Biochemist: How does a nanobody grip a surface where exposed hydrophobic side chains sit beside carboxylates that are costly to take out of water? That is the problem posed by this amino acid thiolation domain containing protein from Pseudonocardiaceae.

The target is: MDSALADLGREYEVVVGRPLDRPHLDIFDLGLDSMAVLALIGRLRDLGYPVRMDDFVNAESLHEVARAMAGTRA

The starting nanobody is: QVQLVESGGGLVQAGGSLRLSCAASGSISIILRMGWYRQAPGKERELVAAIKQNGSTKYADSVKGRFTISRDNAKNTVYLQMNSLKPEDTAVYYCNFYVLELEGGIPEFYDYWGKGTPVTVSS

The predicted pose of the binder on its target:
């Protein structure tokens, strides 16, 4: 969780240009467009996380995405 | 173009119930999230409830246990059952859809909003 959330936050800041300071929000409430989400997916896949668009669209929050990331990088 | 039409608002006494409906007209591709927001005079608009394409739901803390969001995907319609209404629930309620469109194979998010339906809960 901690390293997955840290990776997500770092890559989010690179893509979005602002820190991930509200990880309890979903992508819609954070105001992310589809291109930002696709870029974030690409960067996280480069780190070895097998994330997909559905993981972001269906998550209640980016915390939930990070939790799922922690479970899949084994 | 997509238009969202809310209905079911009105005046009700505290402790009462209302059921809001919001139907989309026009061509819609994939609906990612349907939701209800509300705005009371002098306050910012707040999320009340949302339902994702996978069926998962979330609620504002102030309405948990009293409000239930549901949908009919065949009719592109979202509902909000509001029970045990309180005067602080008084607001204009707006429905909102987030939709995925493929523009030349590229996913694009679009959001649509209804005009709002007023709800007044008298004490």
């Amino acid at each position: 969780m901690d390293s997955a959330l840290a990776d997500l936050g770092r890559e989010y800041e690179v893509v979005v240009g602002r820190p991930l300071d509200r990880p309890h929000l979903d992508i819609f409430d954070l105001g992310l467009d589809s291109m930002a989400v696709l870029a974030l997916i690409g960067r996280l896949r480069d780190l070895g996380y097998p994330v997909r668009m559905d993981d972001f669209v269906n998550a209640e929050s980016l915390h939930e995405v990070a939790r799922a990331m922690a479970g899949t990088r084994a | 173009q997509v238009q969202l039409v809310e209905s079911g608002g009105g005046l009700v006494q505290a402790g009462g119930s209302l059921r809001l409906s919001c139907a989309a007209s026009g061509s819609i591709s994939i609906i990612l999230r349907m939701g209800w927001y509300r705005q009371a005079p002098g306050k910012e608009r707040e999320l009340v409830a949302a339902i994702k394409q996978n069926g998962s739901t979330k609620y504002a803390d102030s309405v948990k246990g009293r409000f239930t969001i549901s949908r009919d995907n065949a009719k592109n319609t979202v509902y909000l059952q509001m029970n045990s209404l309180k005067p602080e629930d008084t607001a204009v309620y707006y429905c909102n859809f987030y939709v995925l469109e493929l523009e030349g194979g590229i996913p694009e998010f679009y959001d649509y909003w209804g005009k709002g339906t007023p709800v007044t809960v008298s004490s």

Structural biologist: All structures and outcomes here are computed, not measured. Numbering runs sequentially along each chain, without an antibody scheme, and residues are the binder's unless I assign them to the target. Each round changes the parent, meaning the best design so far.

Biochemist: Is T57Y/K58Y/Y98F/F109T predicted to bind more or less avidly than the start?

Structural biologist: In CDR2, T57 grazes target E60 and K58 forms a salt bridge with target D29. In CDR3, Y98 rests on target F28, and F109 on target I27, F28, D33, S34 and M53. Far less avidly, by prediction. No reliable pose emerges, but losing a charge pair and a broadly packed ring could both hurt.

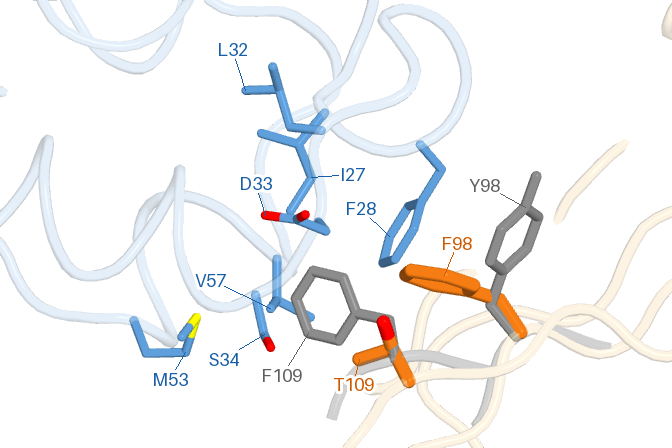
F109T and Y98F on the parent's pose near target I27, F28 and S34, with old side chains gray, new ones orange and target residues blue. In every panel, a dashed line is a polar contact in that particular model; the description keeps to bonds found in a majority of the models.

Biochemist: Summarise the consequence of Q53N/N54F/S56D/F109L.

Structural biologist: In CDR2, N54 lies against target N58, which Q53 and S56 only brush; F109 covers the patch around target F28. Greatly reduced predicted binding, with no dependable pose. Leucine may fill that patch less well than a flat ring, though the CDR2 changes could be responsible.

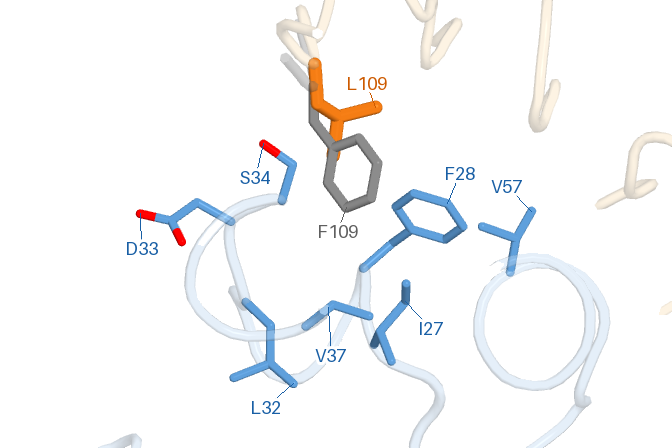
F109L on the parent's pose, beside target I27, F28 and S34.

Biochemist: Does Q53S/P107G gain or lose predicted affinity?

Structural biologist: Q53 skims target V57 and N58. P107, in CDR3, touches target L38 and hydrogen-bonds through its backbone to target S34. It loses predicted affinity, and its placement is uncertain. Glycine may loosen a loop that proline holds in shape.

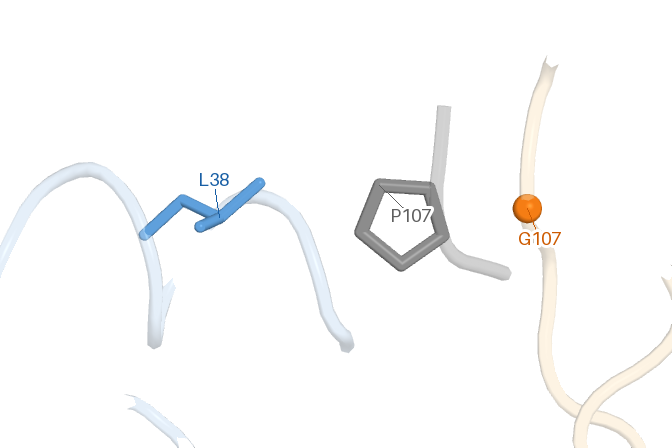
P107G on the parent's pose, beside target L38.

Biochemist: Up, down or flat for R33G/N54L/Y98V/P107L?

Structural biologist: R33, in CDR1, makes salt bridges with target D26 and D29 and, like Y98, leans on target F28. N54 meets target N58, and P107 target S34 and L38. Sharply down in the prediction, without a trustworthy pose. Removing arginine plausibly leaves the carboxylates poorly compensated.

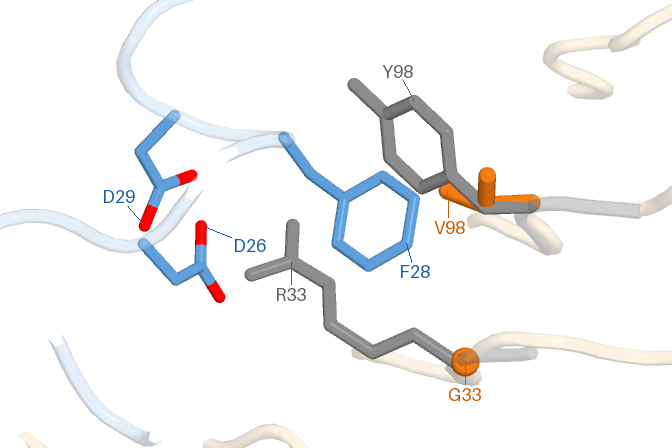
R33G and Y98V on the parent's pose, with target D26, F28 and D29.

Biochemist: Is modelled binding better after L32Y/N54G/Y98R/P107W?

Structural biologist: L32, in CDR1, sits against target F28 and V57; the others touch target N58, F28, S34 and L38. No, it is predicted to be far worse. The pose is unresolved, but bulkier rings and a new charge may fit poorly against those nonpolar side chains.

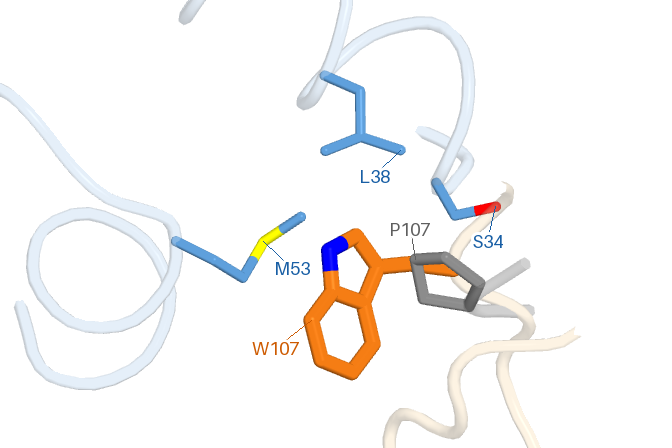
P107W with target S34, L38 and M53.

Biochemist: Is K52F/Q53S predicted to bind more or less avidly?

Structural biologist: K52, in CDR2, pairs with target D26, lies against target N58 and hydrogen-bonds to the backbone of target V57 and A59. Q53 only skims target V57 and N58. Far more avidly, by prediction, so this becomes the parent. F52 spreads over target D26, F28, N58, A59 and E60, while S53 stays marginal. N54 gains a backbone hydrogen bond to target N58, and K58 settles against target E60. The ring probably covers this loop without the cost of burying lysine's charge, although neither change is tested alone.

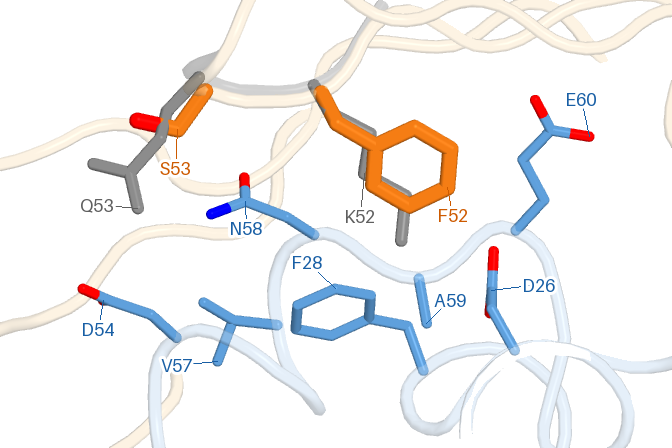
K52F and Q53S with target D26, F28 and V57 through E60.

Biochemist: What is the consequence of Y98I/F109S?

Structural biologist: Both rings touch target F28, and F109 also reaches target I27, D33, S34 and V57. Greatly reduced binding is predicted. I98 still meets target F28, but S109 scarcely reaches it and F52 loses it. A new hydrogen bond from S53 to target N58 apparently cannot repay the lost packing.

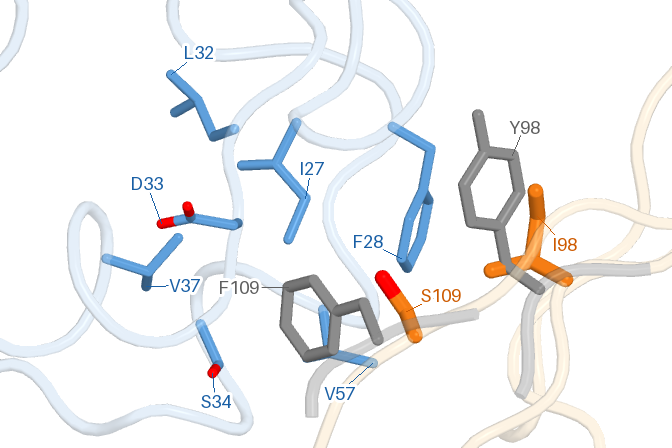
F109S and Y98I with target I27, F28, S34 and V57.

Biochemist: Does Y98Q/V99I/E101Q/E108R gain or lose computed affinity?

Structural biologist: All lie in CDR3. Y98 rests on target F28, E108 grazes target S34, and V99 and E101 make no lasting contact. It gains predicted affinity and becomes the parent. Q98 still touches target F28, R108 brushes target S34 and M35, and P107 regains its packing against target L38. Removing two negative charges and adding a positive one may suit this acidic site, but no single change can take the credit.

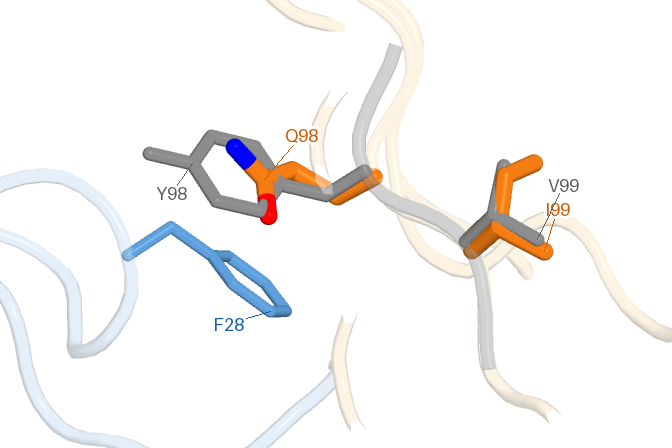
Y98Q and V99I with target F28.

Biochemist: Up, down or flat for S53Y/K58H/Q98M/F109L?

Structural biologist: S53 brushes target N58, and K58 now pairs with target D26 and hydrogen-bonds to the backbone of target E60. Q98 touches target F28, and F109's patch now includes target V37 and M53. Far down, as modelled, with no settled pose. Mostly neutral histidine probably replaces lysine poorly, and the ring at 109 is gone again.

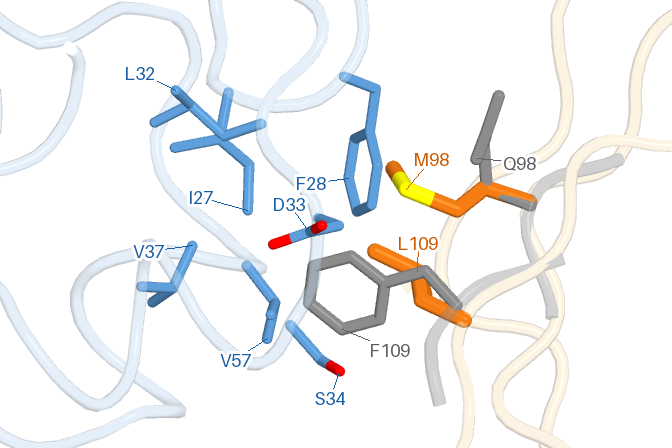
F109L and Q98M on the parent's pose, near target I27, F28 and V37.

Biochemist: Is predicted binding better after R33G/T57N/K58P/F109Y?

Structural biologist: R33 and K58 supply the salt bridges, T57 grazes target E60, and F109 fills the hydrophobic patch. No, much worse by prediction, and no pose is convincing. Losing both cations could explain that, so tyrosine's extra hydroxyl cannot be judged separately.

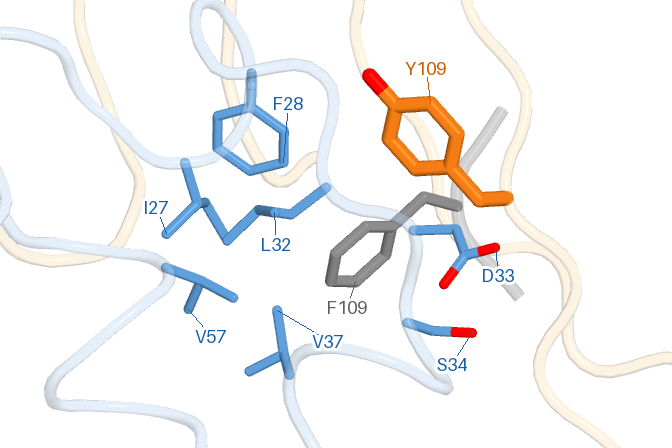
F109Y on the parent's pose, near target I27, F28 and S34.

Biochemist: Is F52K/S53Q/Q98Y/R108E expected to be more or less avid?

Structural biologist: F52 covers target D26 and N58 through E60, and Q98 meets target F28. S53 skims target N58, and R108 target S34 and M35. Far less avid, by prediction. These starting residues restore K52's salt bridge and hydrogen bonds, but N54 loses its hydrogen bond to target N58, and K58 its hold on target E60. The arrangement around F52 seems preferable, and the retained I99 and Q101 are not enough to preserve the gains.

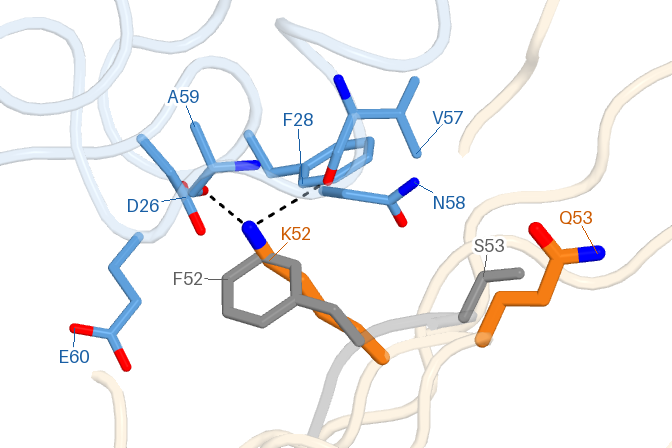
F52K and S53Q with target D26, F28 and V57 through E60.

Biochemist: Summarise the effect of S29F/D111S.

Structural biologist: Neither S29 in CDR1 nor D111 in CDR3 touches the target consistently. Essentially unaltered predicted binding, so the parent stays. The replacements make no stable contact either, though P107 slips off target L38. Removing a negative charge apparently does not help everywhere.

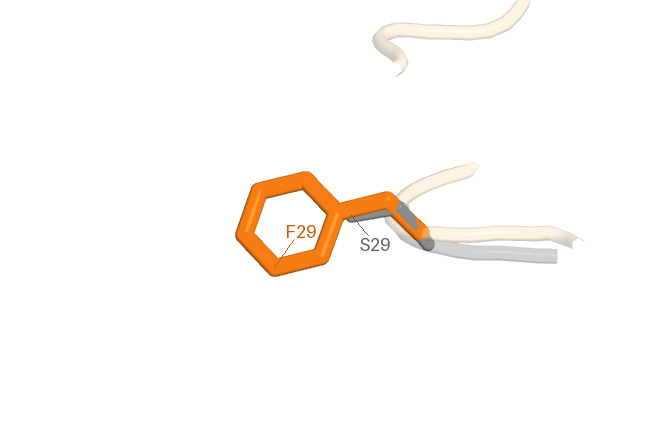
S29F, with no target residue near enough to draw.

Biochemist: Does T57S/I106Y gain or lose modelled affinity?

Structural biologist: T57 grazes target E60, and I106, in CDR3, grazes target M35. Neither a clear gain nor a loss is predicted, and the parent stays. S57 keeps its light touch, Y106 finds no steady partner, and S53 gains a hydrogen bond to target N58. Both changed positions look peripheral.

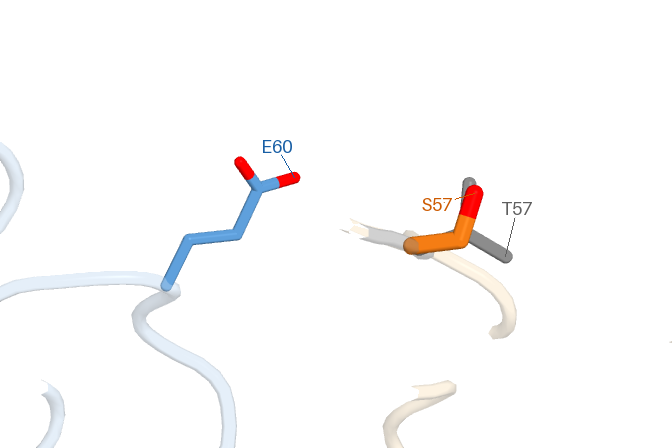
T57S beside target E60.

Biochemist: Up, down or flat for R33S/T57I?

Structural biologist: R33 bridges target D26 and D29 and leans on target F28; T57 hardly reaches target E60. Steeply down in the prediction, with no reliable pose. Serine has neither arginine's reach nor its charge, making it the likelier cause, though isoleucine may contribute.

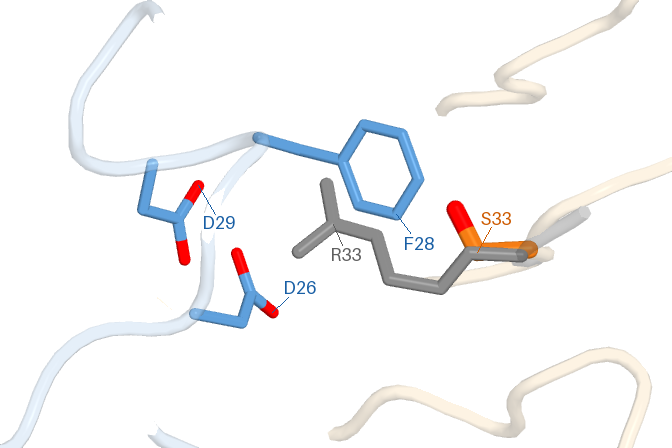
R33S on the parent's pose, with target D26, F28 and D29.

Biochemist: Is computed binding better after R33S/K58S/R108K/F109A?

Structural biologist: R33 and K58 engage the target's aspartates, R108 brushes target S34 and M35, and F109 occupies the hydrophobic patch. No, it is expected to be far worse. The binder cannot be placed with confidence, probably because the salt bridges and a major packing group disappear together.

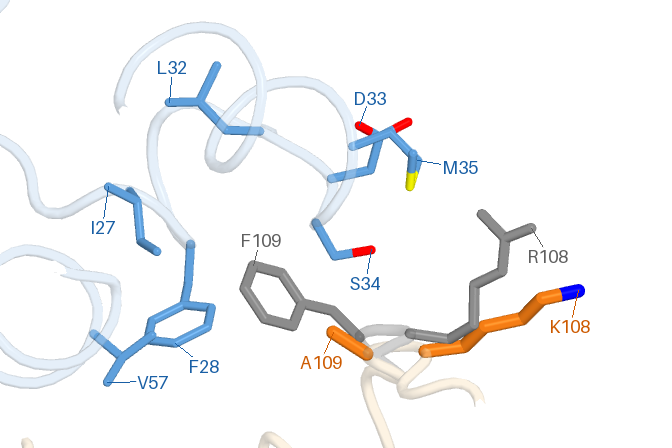
F109A and R108K on the parent's pose, near target F28, S34 and M35.

Biochemist: Is F52R/T57V predicted to bind more or less avidly?

Structural biologist: F52 lies over target D26, N58, A59 and E60, the last of which T57 grazes. Far less avidly, as modelled. R52 pairs with target D26 and hydrogen-bonds to the backbone of target A59, while the binder's V57 stays marginal. However, K58 loses target D26, gaining a bond to the backbone of target H24, and N54 loses its hydrogen bond. Arginine may compete with K58 for the same carboxylate.

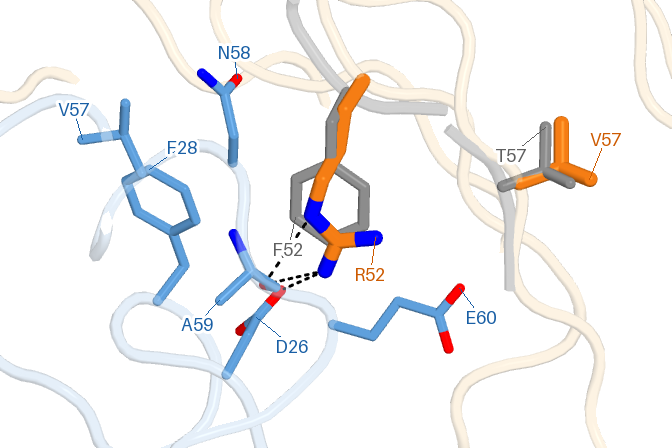
F52R and T57V with target D26, N58, A59 and E60.

Biochemist: Sum up R33M/R108F.

Structural biologist: R33 contacts target D26, F28 and D29, while R108 skims target S34 and M35. Greatly reduced predicted binding, with no credible pose. Methionine is long but cannot form salt bridges, which suggests that charge matters at 33, although the charge at 108 is lost too.

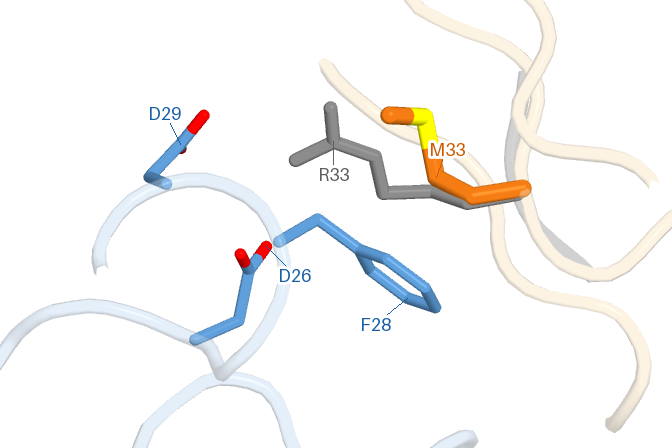
R33M on the parent's pose, with target D26, F28 and D29.

Biochemist: Does F52W/S53H/Q98P/F109M gain or lose predicted affinity?

Structural biologist: F52 covers target D26 and N58 through E60, S53 brushes target N58, and Q98 and F109 share target F28. It loses a great deal of predicted affinity. W52 keeps the packing and adds hydrogen bonds, and H53 and P98 keep their neighbours. But M109 holds only target F28 and D33, P107 lets go of target S34 and L38, and K58 loses its salt bridge. A disturbed CDR3 may be the main cost, leaving tryptophan's own effect uncertain.

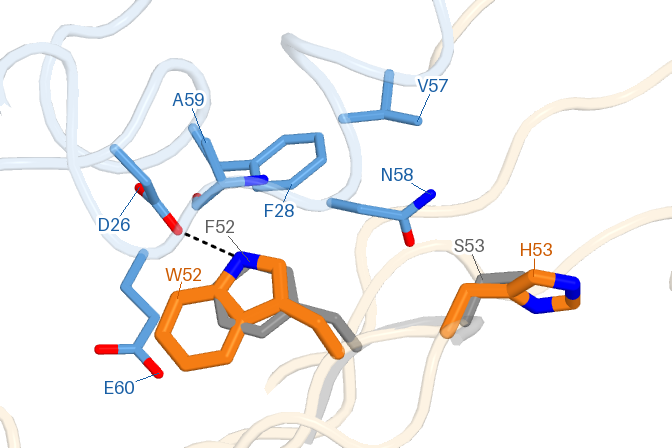
F52W and S53H with target D26, N58, A59 and E60.

Biochemist: Which design comes out best overall?

Structural biologist: The one carrying K52F/Q53S and Y98Q/V99I/E101Q/E108R. Its interface is confidently modelled, and it is predicted to bind far better than the start.

Its sequence is: QVQLVESGGGLVQAGGSLRLSCAASGSISIILRMGWYRQAPGKERELVAAIFSNGSTKYADSVKGRFTISRDNAKNTVYLQMNSLKPEDTAVYYCNFQILQLEGGIPRFYDYWGKGTPVTVSS

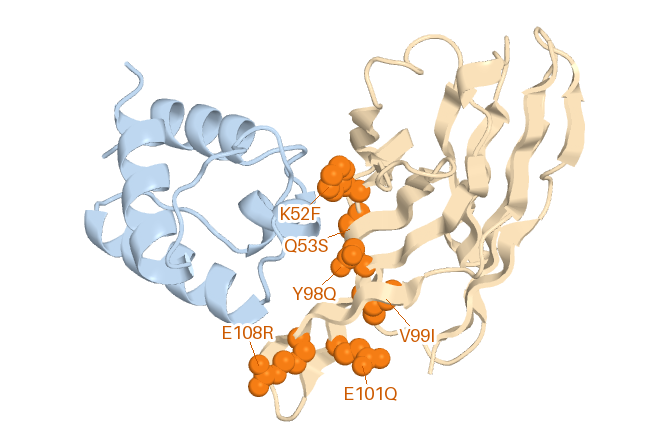
The whole final complex, with the target pale blue, the binder pale orange and side chains that differ from the start as orange spheres.

Biochemist: What does this target want from a binder?

Structural biologist: The predictions favor two phenyl rings, with F109 on the helical patch around target I27, F28 and V37, and F52 across target D26 and N58 through E60. They also favor long cations, with R33 reaching target D26 and D29, and K58 reaching target D26 and E60. In support, framework Y37 hydrogen-bonds to target D29, N54 holds target N58, L32 and Q98 meet target F28, and P107 sits against target S34 and L38. A less acidic CDR3 around 101 and 108 may help, while 29, 57, 106 and 111 tolerate some change.

They disfavor designs that neutralise 33 or 58, shrink 109, replace P107 or put a cation at 52, even one that makes a salt bridge. Since the changes always come in groups, each of these preferences is an inference.